Nanobody variants against a DUF1330 domain-containing protein

The target was a DUF1330 domain-containing protein from Rhodobacterales: MAIKGGSSMSKGYIIAHIDVHNAEKFGQFREMSASVLSEFGGKVLVGNPTAEQREGQMKSLTIVVEFPDVDTARRFYESQGYGEARAVRQQAADTDLMIVEGV

The starting binder was a 123-residue nanobody: QLQLVESGGGLVQAGGSLRLSCTASGFTTATGWFRQGPGKEREFVASIGRFTGNTYYADSVKGRFTISRDNAKNTLYLQMNSLKSEDTAVYYCAAFDPYFFLPPGNERAAAYWGKGTRVTVSS

Computed backbone of the complex, before any changes:
């Protein structure tokens, strides 16, 4: 890759697949995480309750959040505010979550 | 079956006040108000977090409208002060779908809507 600092702003992404088993606590998680997302400039690109499953088996709720860069996505995930929200999410849902740098 | 019932709309002179109420039944919890003026698309007015209590307002209503919630009565309120003619609209309350992960005030996350209550502000 021959990018010499000129295209410095690849976005960062959090992508998650979630099975919710406690809707009340998941609602609490959503509210708690919203303020932290705003703090870190996170934009929810995908948050719909169902996805059209074509291949494989994935948890039904797909989340895609875009951040200014991947380091910001990491700091969001590791922040105290998200950590508190994550504890509530873990009581409400089973989650596969990844952080990935965009192109 | 009705799950969200608005009340409190009516005719009011500019500068006046109204309080809207929205009562939800069952496990449904109303968290937001939207409105649709004549010939306009439905727009966000205010929301309140059920768990956090955080409030959010459209810029056009900040300082004039106050959203609140009485959890014991499962009732959402919108206190509307200093009303202007541009506030004329049908006001809808909404309950979010707990499985949608969207920003506060995004109407796509609403699973249930009331029938609406009309507010007319005369000059």
């Amino acid at each position: 890759m021959a990018i010499k600092g000129g295209s410095s702003m690849s976005k960062g992404y959090i992508i998650a697949h979630i099975d919710v088993h406690n809707a009340e606590k998941f609602g609490q998680f959503r509210e708690m995480s919203a303020s932290v997302l705003s703090e870190f400039g996170g934009k929810v690109l995908v948050g719909n309750p169902t996805a059209e499953q074509r291949e494989g088996q994935m948890k039904s709720l797909t989340i895609v959040v875009e951040f200014p860069d991947v380091d910001t996505a990491r700091r969001f995930y590791e922040s105290q505010g998200y950590g508190e929200a994550r504890a509530v999410r873990q009581q409400a849902a089973d989650t596969d979550l990844m952080i990935v740098e965009g192109v | 079956q009705l799950q969200l019932v608005e009340s409190g709309g009516g005719l009011v002179q500019a500068g006046g006040s109204l309080r809207l109420s929205c009562t939800a039944s069952g496990f449904t919890t109303a968290t937001g108000w939207f409105r649709q003026g004549p010939g306009k698309e439905r727009e966000f007015v205010a929301s309140i977090g059920r768990f956090t209590g955080n409030t959010y307002y459209a810029d056009s209503v900040k300082g004039r409208f106050t959203i609140s919630r009485d959890n014991a009565k499962n009732t959402l309120y919108l206190q509307m002060n200093s009303l202007k003619s541009e506030d004329t609209a049908v006001y809808y309350c909404a309950a979010f779908d707990p499985y949608f992960f969207l920003p506060p005030g995004n109407e796509r996350a609403a699973a249930y809507w009331g029938k609406g209550t009309r507010v007319t502000v005369s000059s």

The site combined a helical stretch of the target, from A23 to L37, with strand residues V20, V44, V46, L61 and I63 and a loop of G47, N48 and P49. All structures and outcomes here were computed, and none was measured. Numbering runs sequentially along each chain, not by an antibody scheme, and residues belong to the nanobody unless marked as the target's.

The first candidate combined T31M in CDR1, the first binding loop, with F100S in CDR3. T31 had no lasting contact, while F100 lay against target N48 and P49. The pair ranked better and became the working design. M31 stayed uninvolved, but S100 formed a backbone hydrogen bond with target R30. Elsewhere, target E24 lost its salt bridge to R50 and gained contact with F27. The smaller serine may have let CDR3 settle differently, though neither edit was tested alone.

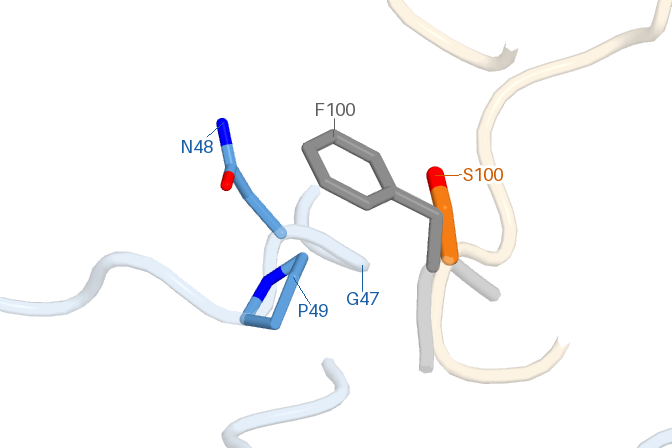
F100S beside target G47, N48 and P49, with the old side chain gray, the new one orange and the target's residues blue. Dashes in these pictures mark polar contacts in a single prediction; the text counts only contacts that most of the models share.

F51W enlarged a CDR2 ring that rested on target E24, G27, Q28 and E31. The ranking was essentially unchanged, so F51 stayed. Tryptophan lost target E24 but kept the rest, including a backbone hydrogen bond to target E31, suggesting that extra bulk added little on this helix.

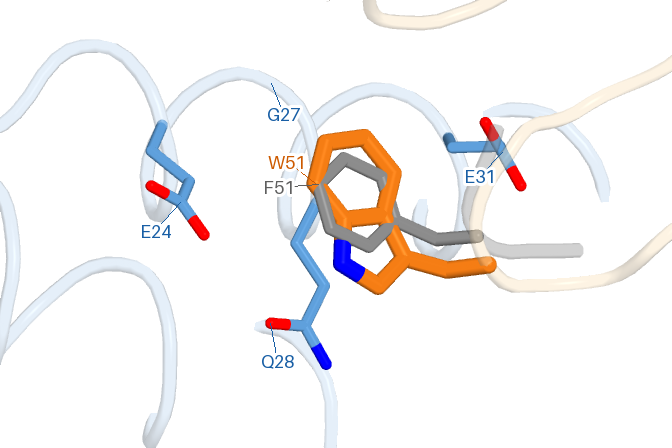
F51W with target E24, G27, Q28 and E31.

D97P and Y99N came together in CDR3, where D97 grazed target R30 and P49, and Y99 covered target V20, A23 and P49. This candidate was computed to be unfavorable. N99 touched target F26 and P49, while F101 lost target F29 and V44. Reduced nonpolar cover or a proline-constrained backbone could have been responsible.

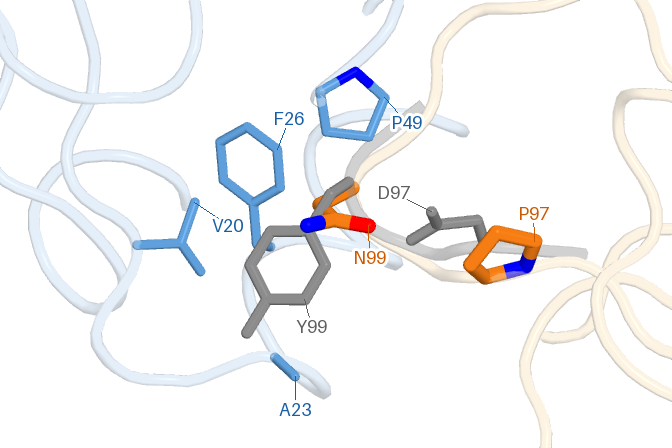
Y99N and D97P with target V20, A23, F26 and P49.

A30G removed a methyl group from a CDR1 residue that brushed target R30 and E31. It ranked about the same and was not kept. Glycine remained faintly in touch with target E31, so the methyl had probably contributed little.

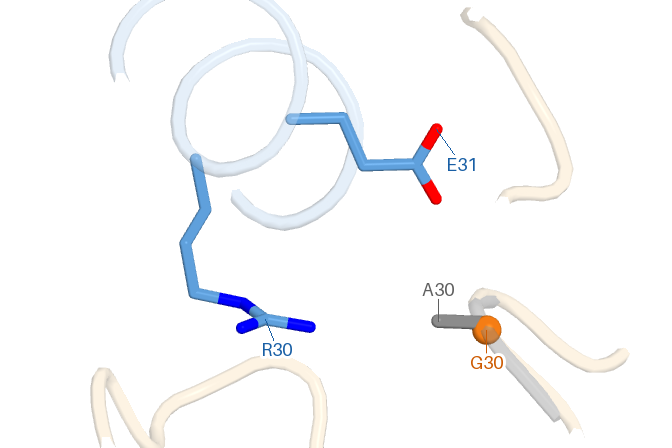
A30G with target R30 and E31.

A30D replaced that same lightly engaged alanine with an acid. The edit was computed to be favorable and joined the working design. D30 formed a salt bridge with target R30, which apparently outweighed the like charge of nearby target E31. CDR3 also gained hydrogen bonds, from D97 to target R30 and from S100 to target G47.

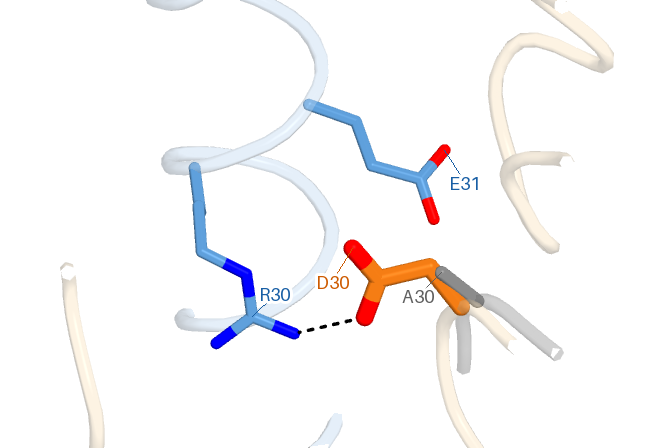
A30D with target R30 and E31.

Y99E and L102K introduced charges where Y99 met target V20 and A23, and L102 met target G47 and N48. The candidate ranked worse. E99 kept only target V20, and K102 only target N48. Charged groups are costly to strip of water, which may explain a poor match to these uncharged patches.

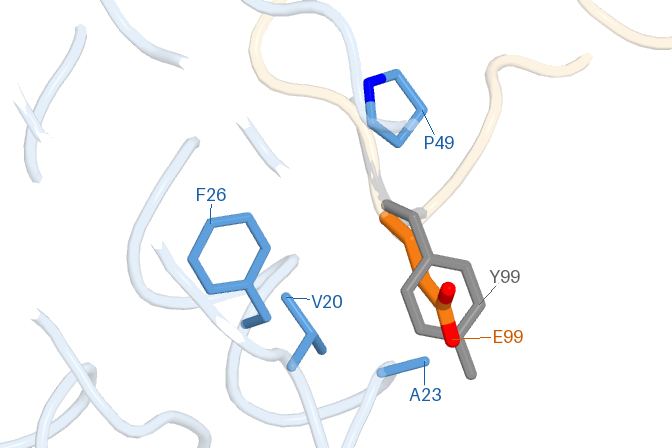
Y99E with target V20, A23, F26 and P49.

R50H was paired with L102F. R50 had a backbone hydrogen bond to target E31, and L102 lay along target G47 and N48. Together they were computed to be unfavorable. H50 preserved the bond and F102 added target V46, but F27 lost target E24 and F101 no longer packed against target G47. The added contact may have come at its neighbor's expense.

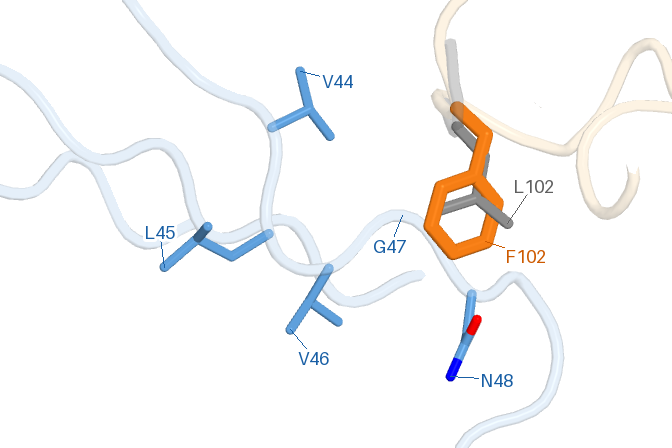
L102F with target residues V44 through N48.

F51T put a short, branched side chain in place of the ring spanning target E24, G27, Q28 and E31. It ranked worse. Threonine only skimmed target E24 and Q28, and positions 50, 51 and 52 lost their backbone hydrogen bonds to target E31. The ring likely helped seat CDR2 on the helix.

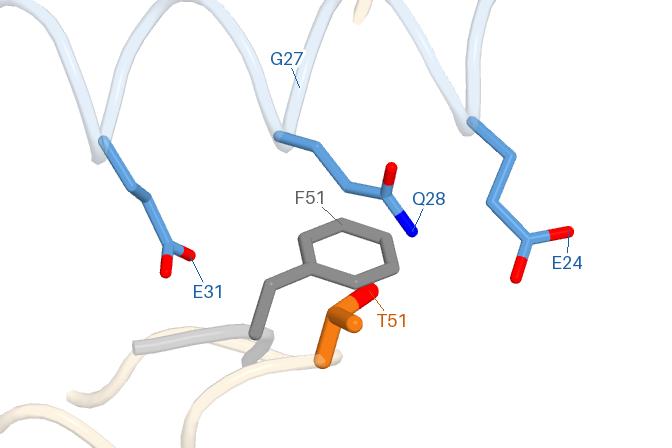
F51T with target E24, G27, Q28 and E31.

Y99L and A110Y changed the tyrosine on target V20 and A23 and an alanine with no persistent contact. This candidate ranked better, and both edits were carried forward. L99 lay against target V20 and P49, while Y110 found no stable partner. Target R30 gained contact with F96 but lost its bond to D97. Leucine plausibly suited the nonpolar patch, although an indirect effect of Y110 could not be excluded.

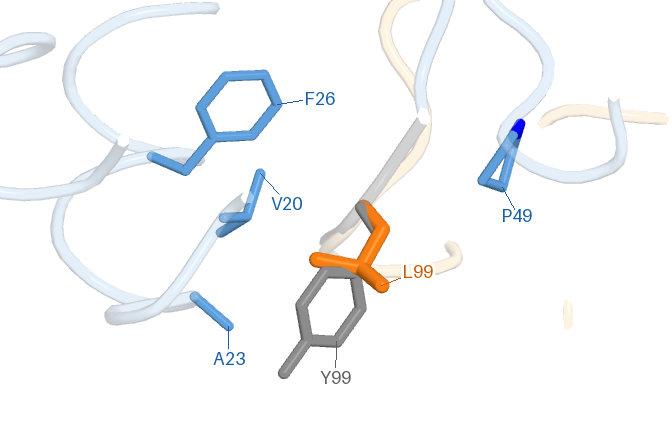
Y99L with target V20, A23, F26 and P49.

P103I replaced a CDR3 proline that sat against target V44. The result was computed to be strongly unfavorable. Isoleucine made no lasting contact, F101 left target L37, and both F101 and L102 lost their packing with target G47. Proline's restricted backbone had probably helped position these neighbors.

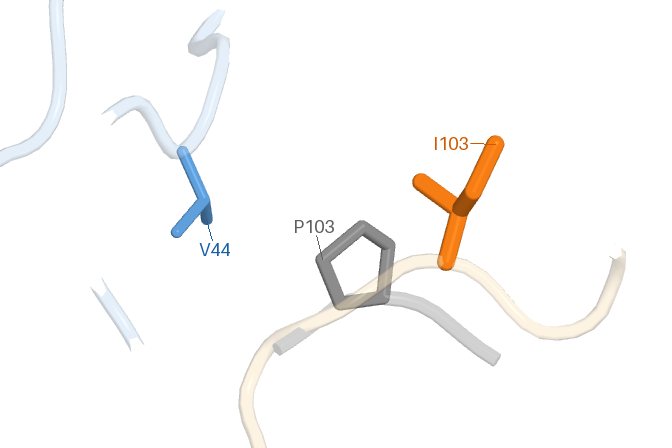
P103I with target V44.

G49K came with F101S. G49 had only grazed target E31, whereas F101 nestled among target F29, R30, L37, V44, G47 and I63, with a main-chain hydrogen bond to that glycine. The candidate ranked far worse. Its placement on the target was too uncertain to read new contacts. Emptying a hydrophobic pocket and crowding CDR2 were both possible causes.

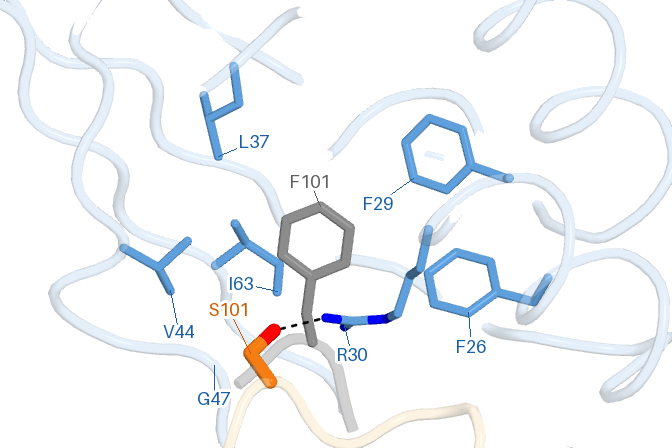
F101S with target F26, F29, R30, L37, V44, G47 and I63.

P103G exchanged the proline on target V44 for the most flexible residue. It ranked worse than the working design. That contact disappeared with no other evident change, consistent with proline supplying both packing and loop shape.

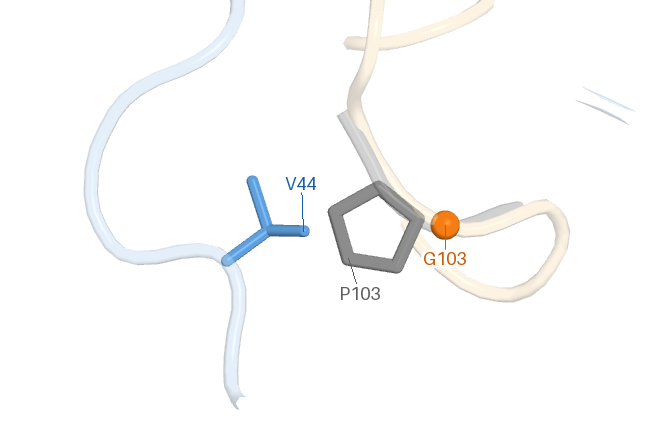
P103G with target V44.

G49N and P103M altered the glycine near target E31 and the proline on target V44. The combination was computed to be strongly unfavorable. N49 pressed against target E31 and M103 reached target A34, but R50 lost its backbone bond and F51 slipped off target G27 and Q28. The new contacts seemed to reflect a shifted fit, which either edit might have caused.

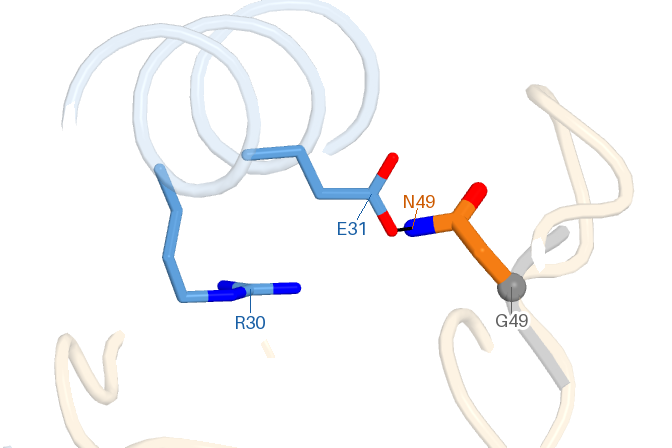
G49N with target R30 and E31, the old binder laid onto the new pose.

R50Y and F101L changed the arginine bonded to target E31 and the ring in the hydrophobic pocket. This pair ranked worse. Both positions kept their backbone hydrogen bonds, but L101, while touching target F26, F29, R30 and I63, missed target L37 and V44. Leucine may have underfilled the pocket, though the tyrosine could also have contributed.

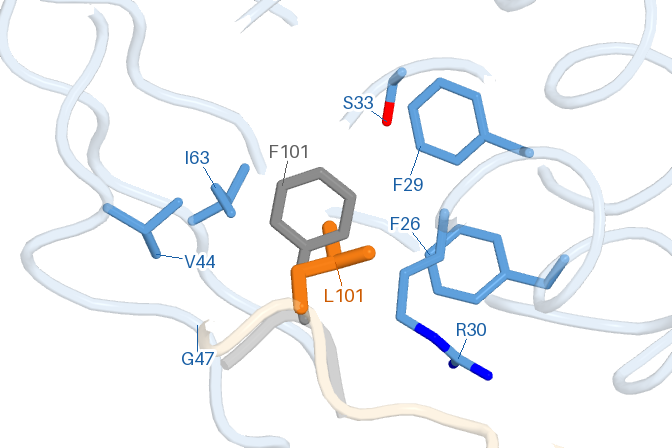
F101L with target F26, F29, R30, S33, V44, G47 and I63.

F51N substituted a small amide for the ring over target E24, G27, Q28 and E31. It was computed to be unfavorable. Asparagine added a hydrogen bond to target E31 but gave up target E24 and G27. The polar bond apparently did not repay the loss of broad packing.

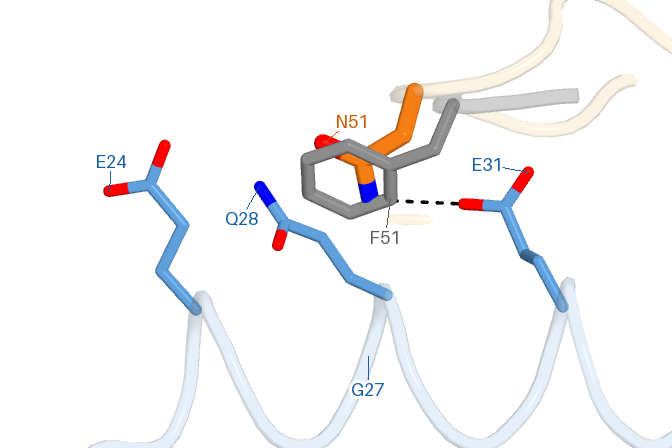
F51N with target E24, G27, Q28 and E31.

F51H and F101S replaced both the ring on the target helix and the ring in the pocket. The candidate ranked far worse. H51 retained only target Q28 and E31, and S101 only its main-chain bond to target G47. Backbone bonds seemed insufficient without the packing, although each edit's share was unknown.

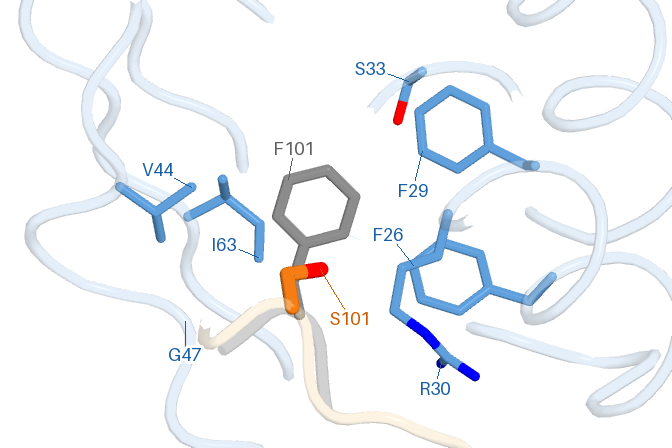
F101S with target F26, F29, R30, S33, V44, G47 and I63.

F51Y added a hydroxyl to the helix-facing ring, while F96D put an acid where phenylalanine had leaned on target R30. The pair was computed to be strongly unfavorable. Y51 kept most contacts and hydrogen-bonded to the backbone of target E24. D96 formed a salt bridge with target R30, but D30 lost its own, and F101 lost target L37. The acids may have competed for one arginine, though neither edit was isolated.

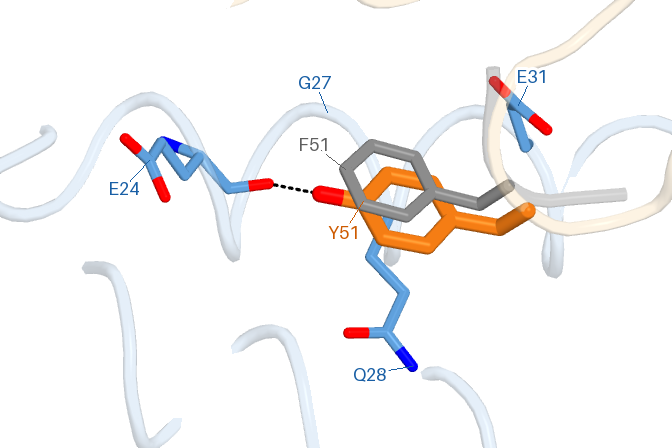
F51Y with target E24, G27, Q28 and E31.

The best design overall was the ninth candidate, which carried A30D, T31M, Y99L, F100S and A110Y and ranked far better than the start: QLQLVESGGGLVQAGGSLRLSCTASGFTTDMGWFRQGPGKEREFVASIGRFTGNTYYADSVKGRFTISRDNAKNTLYLQMNSLKSEDTAVYYCAAFDPLSFLPPGNERAYAYWGKGTRVTVSS

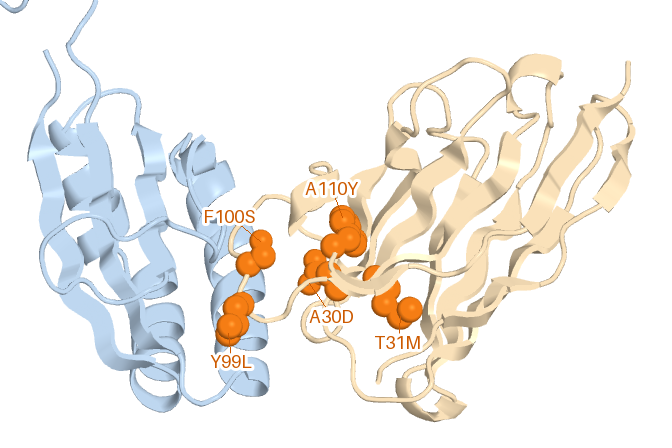
The whole final complex, with the target pale blue, the binder pale orange and side chains that differ from the start as orange spheres.

The predictions favored an interface carried by F101 in the target's hydrophobic pocket and a large aromatic at position 51 on its helix, where phenylalanine and tryptophan ranked alike. Backbone hydrogen bonds tied positions 50 to 52 to target E31, and position 101 to target G47. The predictions also favored aspartate at 30, facing target R30, and proline at 103, against target V44. On the weaker evidence of paired edits, they preferred leucine at 99 and 102, serine at 100 and glycine at 49.

The clearest things to avoid were small polar residues at 51 and replacement of P103. Shrinking F101, placing polar or charged residues at 99 or 102, and adding an acid at 96 were also disfavored, though only tested alongside other edits. Overall, a new hydrogen bond or salt bridge was predicted to help only while the packing around positions 51 and 101 stayed largely intact.